Our target is a bacterial Ig-like domain-containing protein from Bacillota.

The target sequence: MDTDTAQLSVNGVTVTPQESNYPPNTKRIVFKWKNDTNKQLLCEQSFGIQKKINGKWEDVYPDVAVGFSQEQIILDAHTQITHIYEISKYTNEIPIGQYRVISPVLVPVKKNTYDSQILSGEFPID

The starting minibinder: MPDLDDPDGLYTVRLLDPDNFIVNASPPWVYRRERAEIARERLARILEEDRVAPGYRAILVRIRQ

Folding the sequences together gives this model.
């Protein structure tokens, strides 16, 4: 759950869309996840979507009752992967606007201890 | 930055397989640091003593509020 308008990021991790823009009601968006840290990150396929409205990030509530996959993605140190967000598994309508996807990630902080953080990547619908 | 020694921080315990995939259902229980470590250590002991799950590890996950 997002708490405010502050940026959500993990230092050294970049989440960027493959295209510069997407049409309304796009069904899937391909992102590049780049891990420039020395840490192996434990990422989730589940995600939320937020829309920027009047300068603030607001939740886009899902309108699809289907559950998300619980598969995890291991993002090794100093690697990058391509990850596909299936927008249609979250909502059937995504009108013009500025959006971001948000996904949980576990960041190792010491032996047997991880910190839960949020990866986010912005994408425009226009 | 999380304070890993914060006794009032909230934690849960998870189980990783040898490839670092989380394999237990997400338990609803959340603990303060001291009790979380007791729970983690208890699970770690079970994994080691039974030898039924070589390479599995019990971990703490700091939960953001």
């Amino acid at each position: 759950m997002d708490t405010d308008t502050a940026q959500l990021s993990v230092n050294g991790v970049t989440v960027t869309p493959q295209e510069s823009n997407y049409p309304p009601n796009t069904k899937r968006i391909v992102f590049k996840w780049k891990n420039d840290t020395n840490k192996q990150l434990l990422c989730e396929q589940s995600f939320g979507i937020q829309k920027k409205i009047n300068g603030k990030w607001e939740d886009v509530y899902p309108d699809v009752a289907v559950g998300f996959s619980q598969e995890q993605i291991i993002l090794d140190a100093h690697t990058q992967i391509t990850h596909i967000y299936e927008i249609s598994k979250y909502t059937n309508e995504i009108p013009i606007g500025q959006y971001r996807v948000i996904s949980p990630v576990l960041v190792p902080v010491k032996k047997n201890t991880y910190d839960s953080q949020i990866l986010s990547g912005e994408f425009p619908i226009d | 930055m999380p304070d890993l020694d914060d006794p009032d921080g909230l934690y849960t315990v998870r189980l990783l397989d040898p490839d670092n995939f989380i394999v237990n259902a997400s338990p609803p229980w959340v603990y303060r640091r001291e009790r979380a470590e007791i729970a983690r250590e208890r699970l770690a002991r079970i994994l080691e003593e039974d030898r039924v799950a070589p390479g599995y590890r019990a971990i703490l996950v700091r939960i953001r509020q």

All the structures and effects that follow were computed with a structural model, so they are plausible predictions that no experiment has checked.

The first variant changed the binder's R to I at position 33 and R to F at position 57. Relative to the starting design, it was predicted to bind far worse. R33, on the first helix, had sat near the like charge of the target's K110, while R57, on the second strand, had hydrogen-bonded to the target's N112. The variant could not be placed reliably on the target. Losing that hydrogen bond may have outweighed any relief of repulsion, but we cannot separate the mutations.

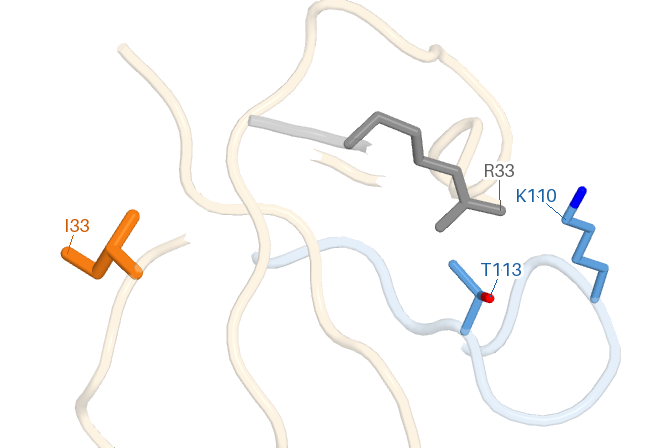
R to I at position 33, overlaid on the earlier pose near target K110 and T113, with the old side chain gray, the new one orange and target residues blue. Here and below, any dashes link polar atoms that lie close in one sampled model; some don't hold up in repeat predictions, and the text doesn't count them.

Next came L to V at position 16. Against the starting design, still the best so far, this variant was predicted to bind much more weakly. L16, on the binder's first strand, had nestled against the target's L42 and Y114, and with valine no dependable binding arrangement emerged. Valine is also hydrophobic, but it is shorter and probably could not reach across this patch.

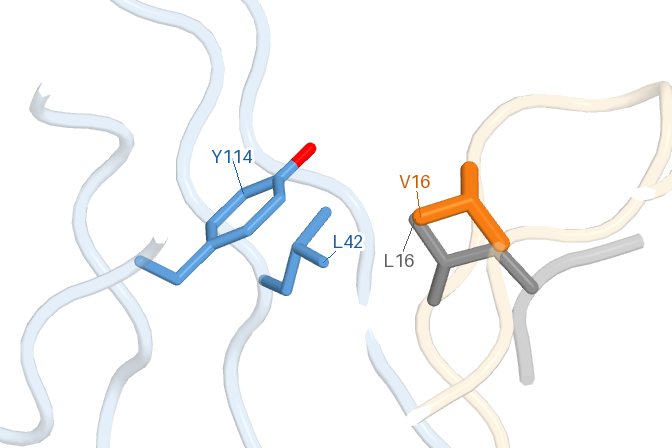
L to V at position 16, overlaid on the earlier pose beside target L42 and Y114.

Then we had A to F at position 58 with L to A at position 60. The pair was expected to make a far poorer binder. Both positions lie on the second strand. A58 had only grazed the target's N112, whereas L60 had rested on T113 and formed backbone hydrogen bonds with N112 and Y114, as neighboring strands do in a sheet. The variant's placement was uncertain. Added bulk at 58 or a less strand-friendly alanine at 60 could have upset that pairing.

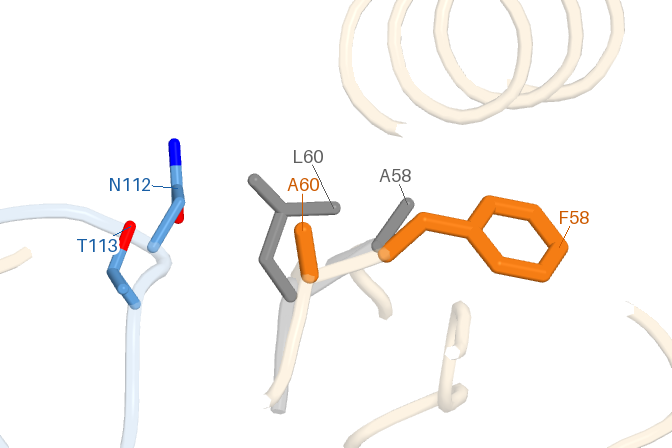
L to A at position 60 and A to F at position 58, overlaid on the earlier pose near target N112 and T113.

Another variant combined P to Y at position 2, F to L at position 21 and I to H at position 22. Together they appeared highly detrimental to predicted binding. In the binder's loops, P2 had leaned on the target's D115, F21 had covered Q72 and I74, and I22 had met Q72 through both packing and a backbone hydrogen bond. With no trustworthy complex to inspect, we cannot say which change mattered.

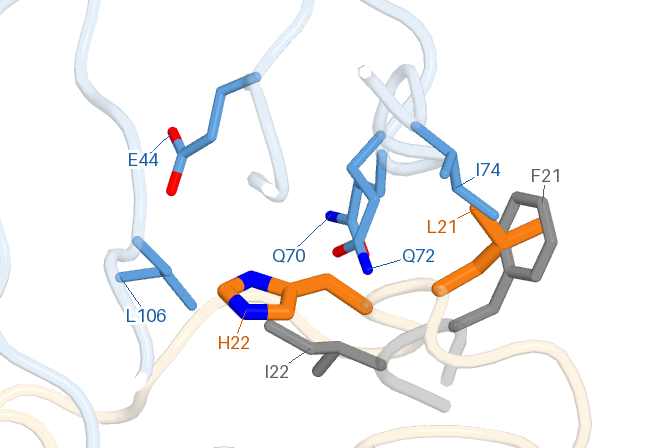
I to H at position 22 and F to L at position 21, with target E44, Q70, Q72, I74 and L106.

For L to I at position 4, the model expected binding to rise. Leucine in this loop had touched only the target's V109. Isoleucine kept that contact and also reached T113 and D115. The two side chains are the same size, but isoleucine branches closer to the backbone, a shape that apparently suited this stretch of target strands. This became the best design so far, and I4 was carried forward.

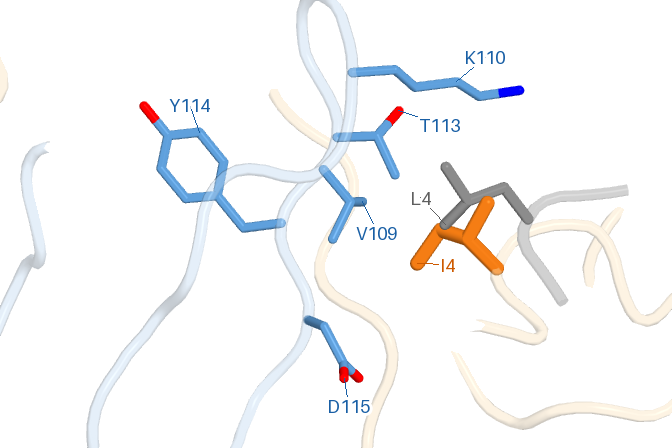
L to I at position 4, with target V109, K110, T113, Y114 and D115.

On that background came L to Y at position 16 and R to K at position 62. Relative to the best design so far, the variant was expected to bind much worse. L16 had lain against the target's L42 and Y114, and the backbone of R62, on the second strand, had hydrogen-bonded to Y114 and S116. The model could not settle on a complex. Lysine keeps the charge, so the larger, more polar tyrosine is a natural suspect, though neither mutation was tested alone.

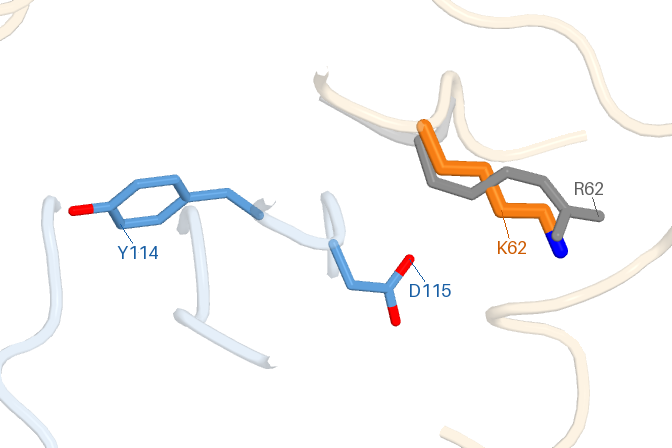
R to K at position 62, overlaid on the earlier pose beside target Y114 and D115.

Now take M to Q at position 1 with R to E at position 62. Set against the best design so far, this variant was computed to bind far more weakly. M1, at the binder's tip, had made no lasting target contact, while R62 had paired with the target's Y114 and S116. Again, no reliable placement was found. Glutamate can make the same backbone bonds, but its negative charge may have been unwelcome near the target's D115.

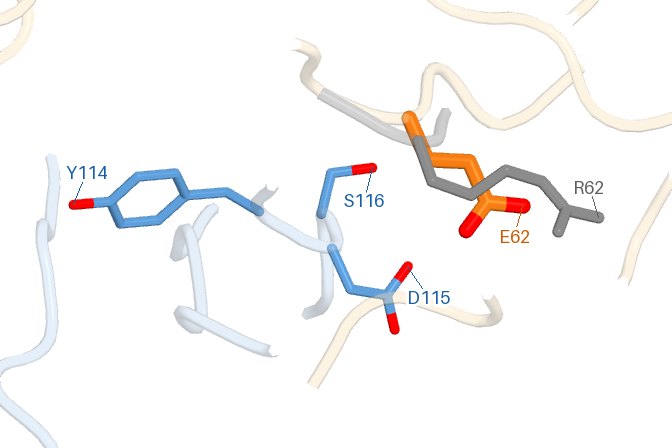
R to E at position 62, overlaid on the earlier pose near target Y114, D115 and S116.

The mutation P to A at position 54 made the design a much poorer predicted binder. This loop proline had no steady contact with the target, yet the variant had no convincing bound arrangement. The contacts did not explain the result.

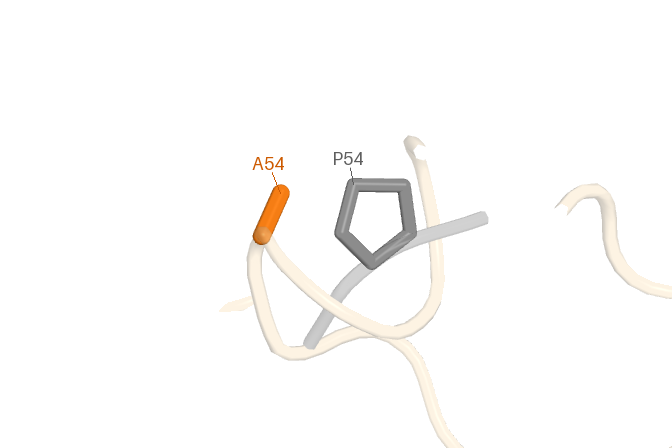
P to A at position 54, with no target residue near enough to show.

Next, F to L at position 21 was paired with R to M at position 33. In the model, the pair appeared severely detrimental to binding. The ring of F21 had covered the target's Q72 and I74, and R33 had been near its K110. The variant's position on the target was unresolved. Leucine may offer too little surface to replace the ring, but this was also another loss of R33, so either could have been responsible.

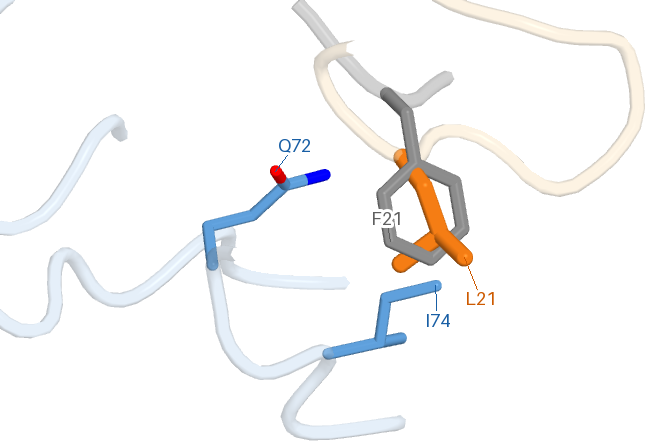
F to L at position 21, beside target Q72 and I74.

For W to R at position 29 together with V to A at position 52, the model expected binding to rise. Neither loop position had a steady hold on the target before or after, so direct contacts did not account for the gain. Both mutations reduced hydrophobic bulk and may have acted through the binder's own fold. They were carried forward together, alongside I4.

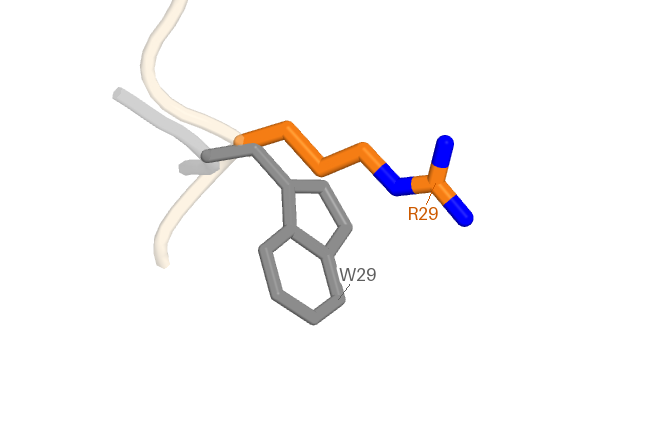
W to R at position 29, with no target residue within drawing range.

Relative to this new best design, the variant with L to F at position 16 was predicted to bind far worse. Phenylalanine still met the target's L42 and Y114, and the binder's F21 and R62 even picked up packing against the target's E71 and D115, respectively. But the binder's R57 lost its hydrogen bonds, which by then reached both N112 and Y114. The larger ring may have nudged the interface out of alignment. Together with the valine result, this suggested a site closely fitted to leucine.

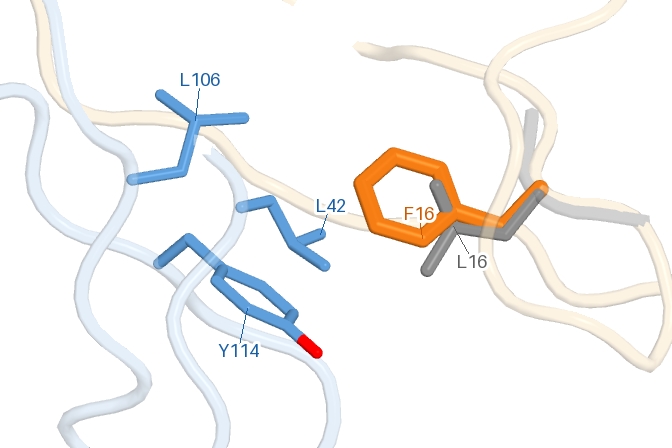
L to F at position 16, with target L42, L106 and Y114.

We then had D to S at position 5, I to V at position 22 and L to Y at position 60. Compared with the best design so far, the variant was predicted to bind much more weakly. The binder's loop residue D5 had formed a salt bridge with the target's K110, I22 had sat against Q72, and L60 had lain on T113 within the strand pairing. No credible complex remained. Uncharged serine cannot form a salt bridge, but the smaller valine or bulky tyrosine could also have contributed.

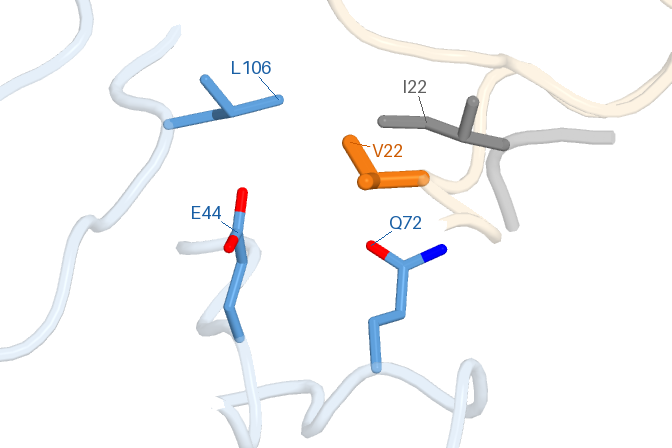
I to V at position 22, near target E44, Q72 and L106.

Another set was D to N at position 5, R to M at position 57 and V to A at position 61. It was expected to make a far poorer binder. Before, D5 had paired with the target's K110, R57 had hydrogen-bonded to N112 and Y114, and V61, on the second strand, had touched L106. Afterward, the binder could not be positioned with any certainty. Asparagine lacks the charge, methionine the hydrogen-bond donors and alanine the reach, so each offered a plausible cause.

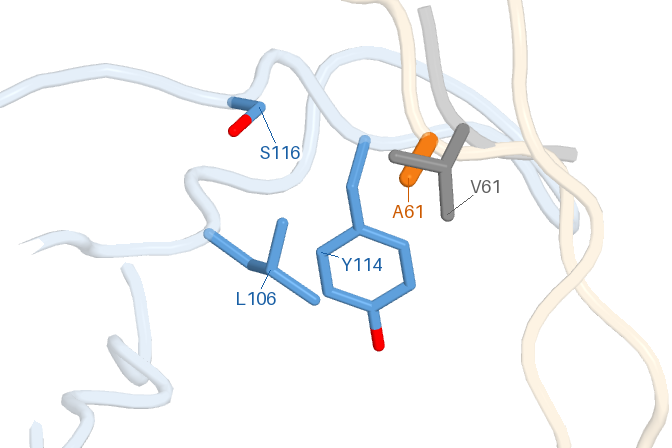
V to A at position 61, near target L106, Y114 and S116.

The mutation I to K at position 63 appeared largely inconsequential for predicted binding. Either side chain, in the loop after the second strand, only brushed the target's S116. Next door, the binder's R64 gave up its salt bridge with the target's D115 and settled against I118, perhaps an even trade. The mutation was not kept.

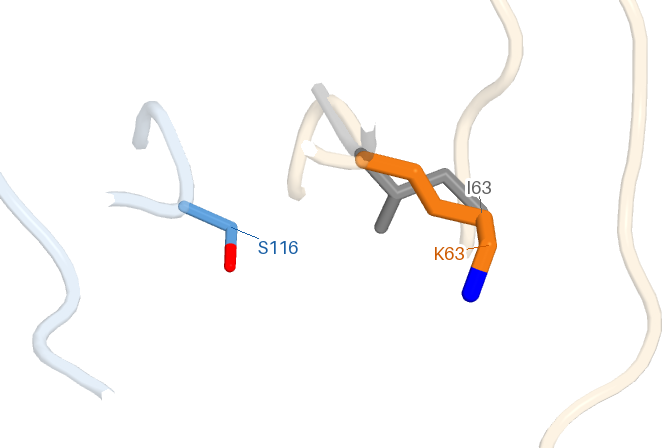
I to K at position 63, beside target S116.

For M to F at position 1 with A to G at position 58, the model expected binding to fall sharply. In the best design so far, M1 had come to rest on the target's V109, whereas phenylalanine only skimmed D115 and Q117. Glycine grazed the target's N112 just as alanine had. The lost hydrophobic contact may have mattered, or flexible glycine may have loosened the binder's second strand.

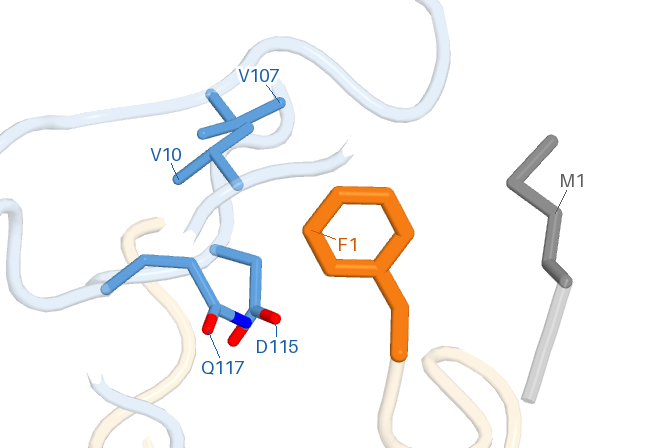
M to F at position 1, with the old binder overlaid on the new pose near target V10, V107, D115 and Q117.

Then came N to D at position 24, I to E at position 38 and L to I at position 60. Relative to the best design so far, this variant was predicted to bind better. Position 24, in a loop, and position 38, on the first helix, had no steady target contact in either form. I60 kept the backbone bonds to the target's N112 and Y114 but lost leucine's packing against T113. Isoleucine favors strands and might have steadied the pairing, although the new acidic residues could equally have helped. All three were carried forward.

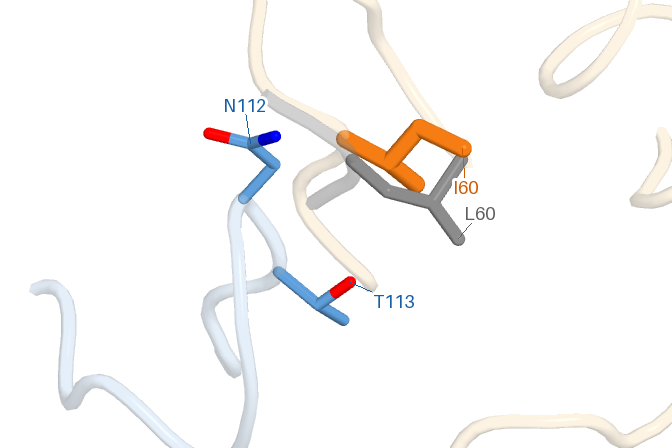
L to I at position 60, near target N112 and T113.

The next variant carried A to L at position 53, P to A at position 54 and I to K at position 63. It and the best design so far were predicted to bind about equally, and it was not kept. Loop positions 53 and 54 stayed clear of the target, and K63 just brushed its S116. The binder's R62 gained a backbone hydrogen bond to S116, while R64 exchanged the D115 salt bridge for packing against S116 and I118. Notice that alanine at 54, so costly earlier, was tolerated here. Its effect seemed to depend on the surrounding sequence.

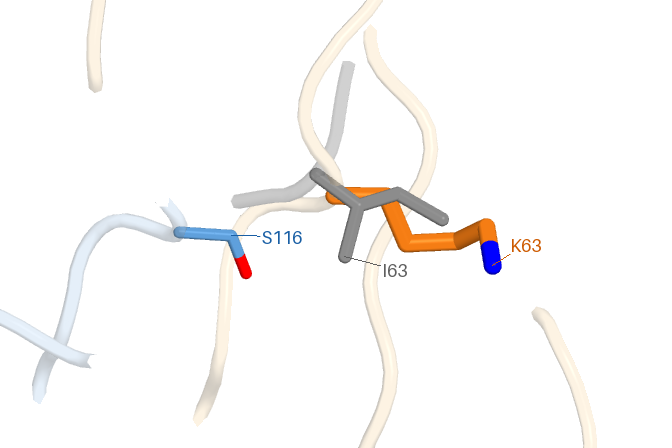
I to K at position 63 in the combined variant, beside target S116.

On its own in this background, I to K at position 63 made an essentially equivalent predicted binder and was again left behind. Contact with the target's S116 remained marginal, and the binder's R62 and R64 rearranged just as in the previous variant. The lysine was therefore enough to produce that exchange.

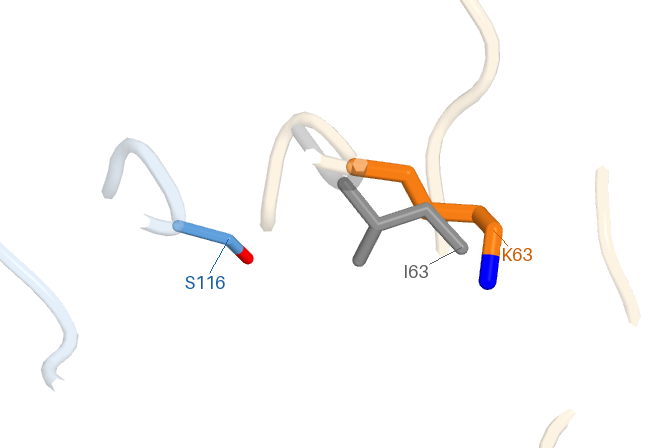
I to K at position 63 alone, beside target S116.

The mutation A to L at position 53 appeared to be of little consequence for modelled binding and was not kept. Neither side chain engaged the target steadily, so the extra hydrophobic bulk presumably had nothing there to grip.

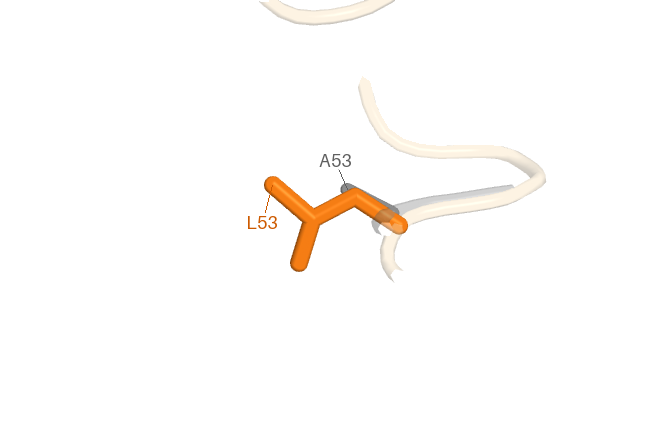
A to L at position 53, with the old binder overlaid on the new pose and no target residue close enough to show.

The best design overall thus carried L to I at position 4, N to D at position 24, W to R at position 29, I to E at position 38, V to A at position 52 and L to I at position 60. It was predicted to bind far better than the starting design, with a confidently modelled interface.

Its sequence: MPDIDDPDGLYTVRLLDPDNFIVDASPPRVYRRERAEEARERLARILEEDRAAPGYRAIIVRIRQ

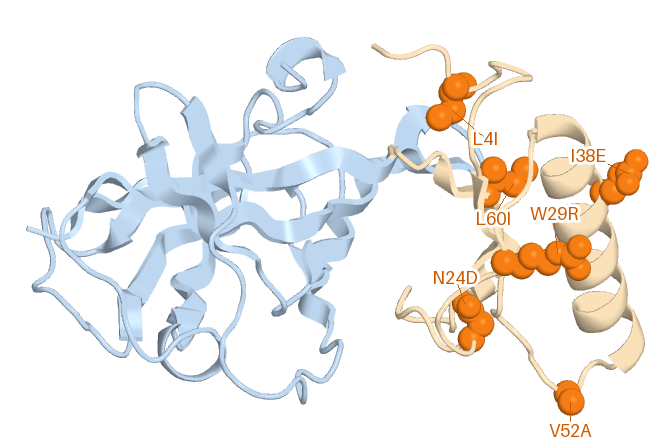
The whole final complex, with the target pale blue, the binder pale orange and side chains that differ from the start as orange spheres.

So what does this target want? The predictions favor a binder strand that pairs, through the backbone at positions 60 and 62, with the target's N112, Y114 and S116. Along that strand, they favor R57 as a hydrogen-bond donor to N112 and Y114, and branched hydrophobic residues at 59, 60 and 61, with I59 against N112 and Y114 and V61 against L106.

Around the strand, the clearest predicted preferences are about shape: isoleucine at binder position 4 against the target's V109, T113 and D115, and leucine, neither smaller nor aromatic, at 16 against L42 and Y114. The favored design also has an aromatic F21 over the target's Q72 and I74, I22 against Q72, a polar N20 bonded to Q40, and an acidic D5 opposite K110. The salt bridge from binder R64 to target D115 seems exchangeable, and position 63 accepts lysine as well as isoleucine.

The predictions argue against resizing L16 and, less firmly because those mutations came in groups, against neutralizing D5, shrinking F21, replacing R33, R57 or R62, or putting glycine or a bulky ring at 58. Positions away from the target also deserve care, since changing them could move predicted binding in either direction.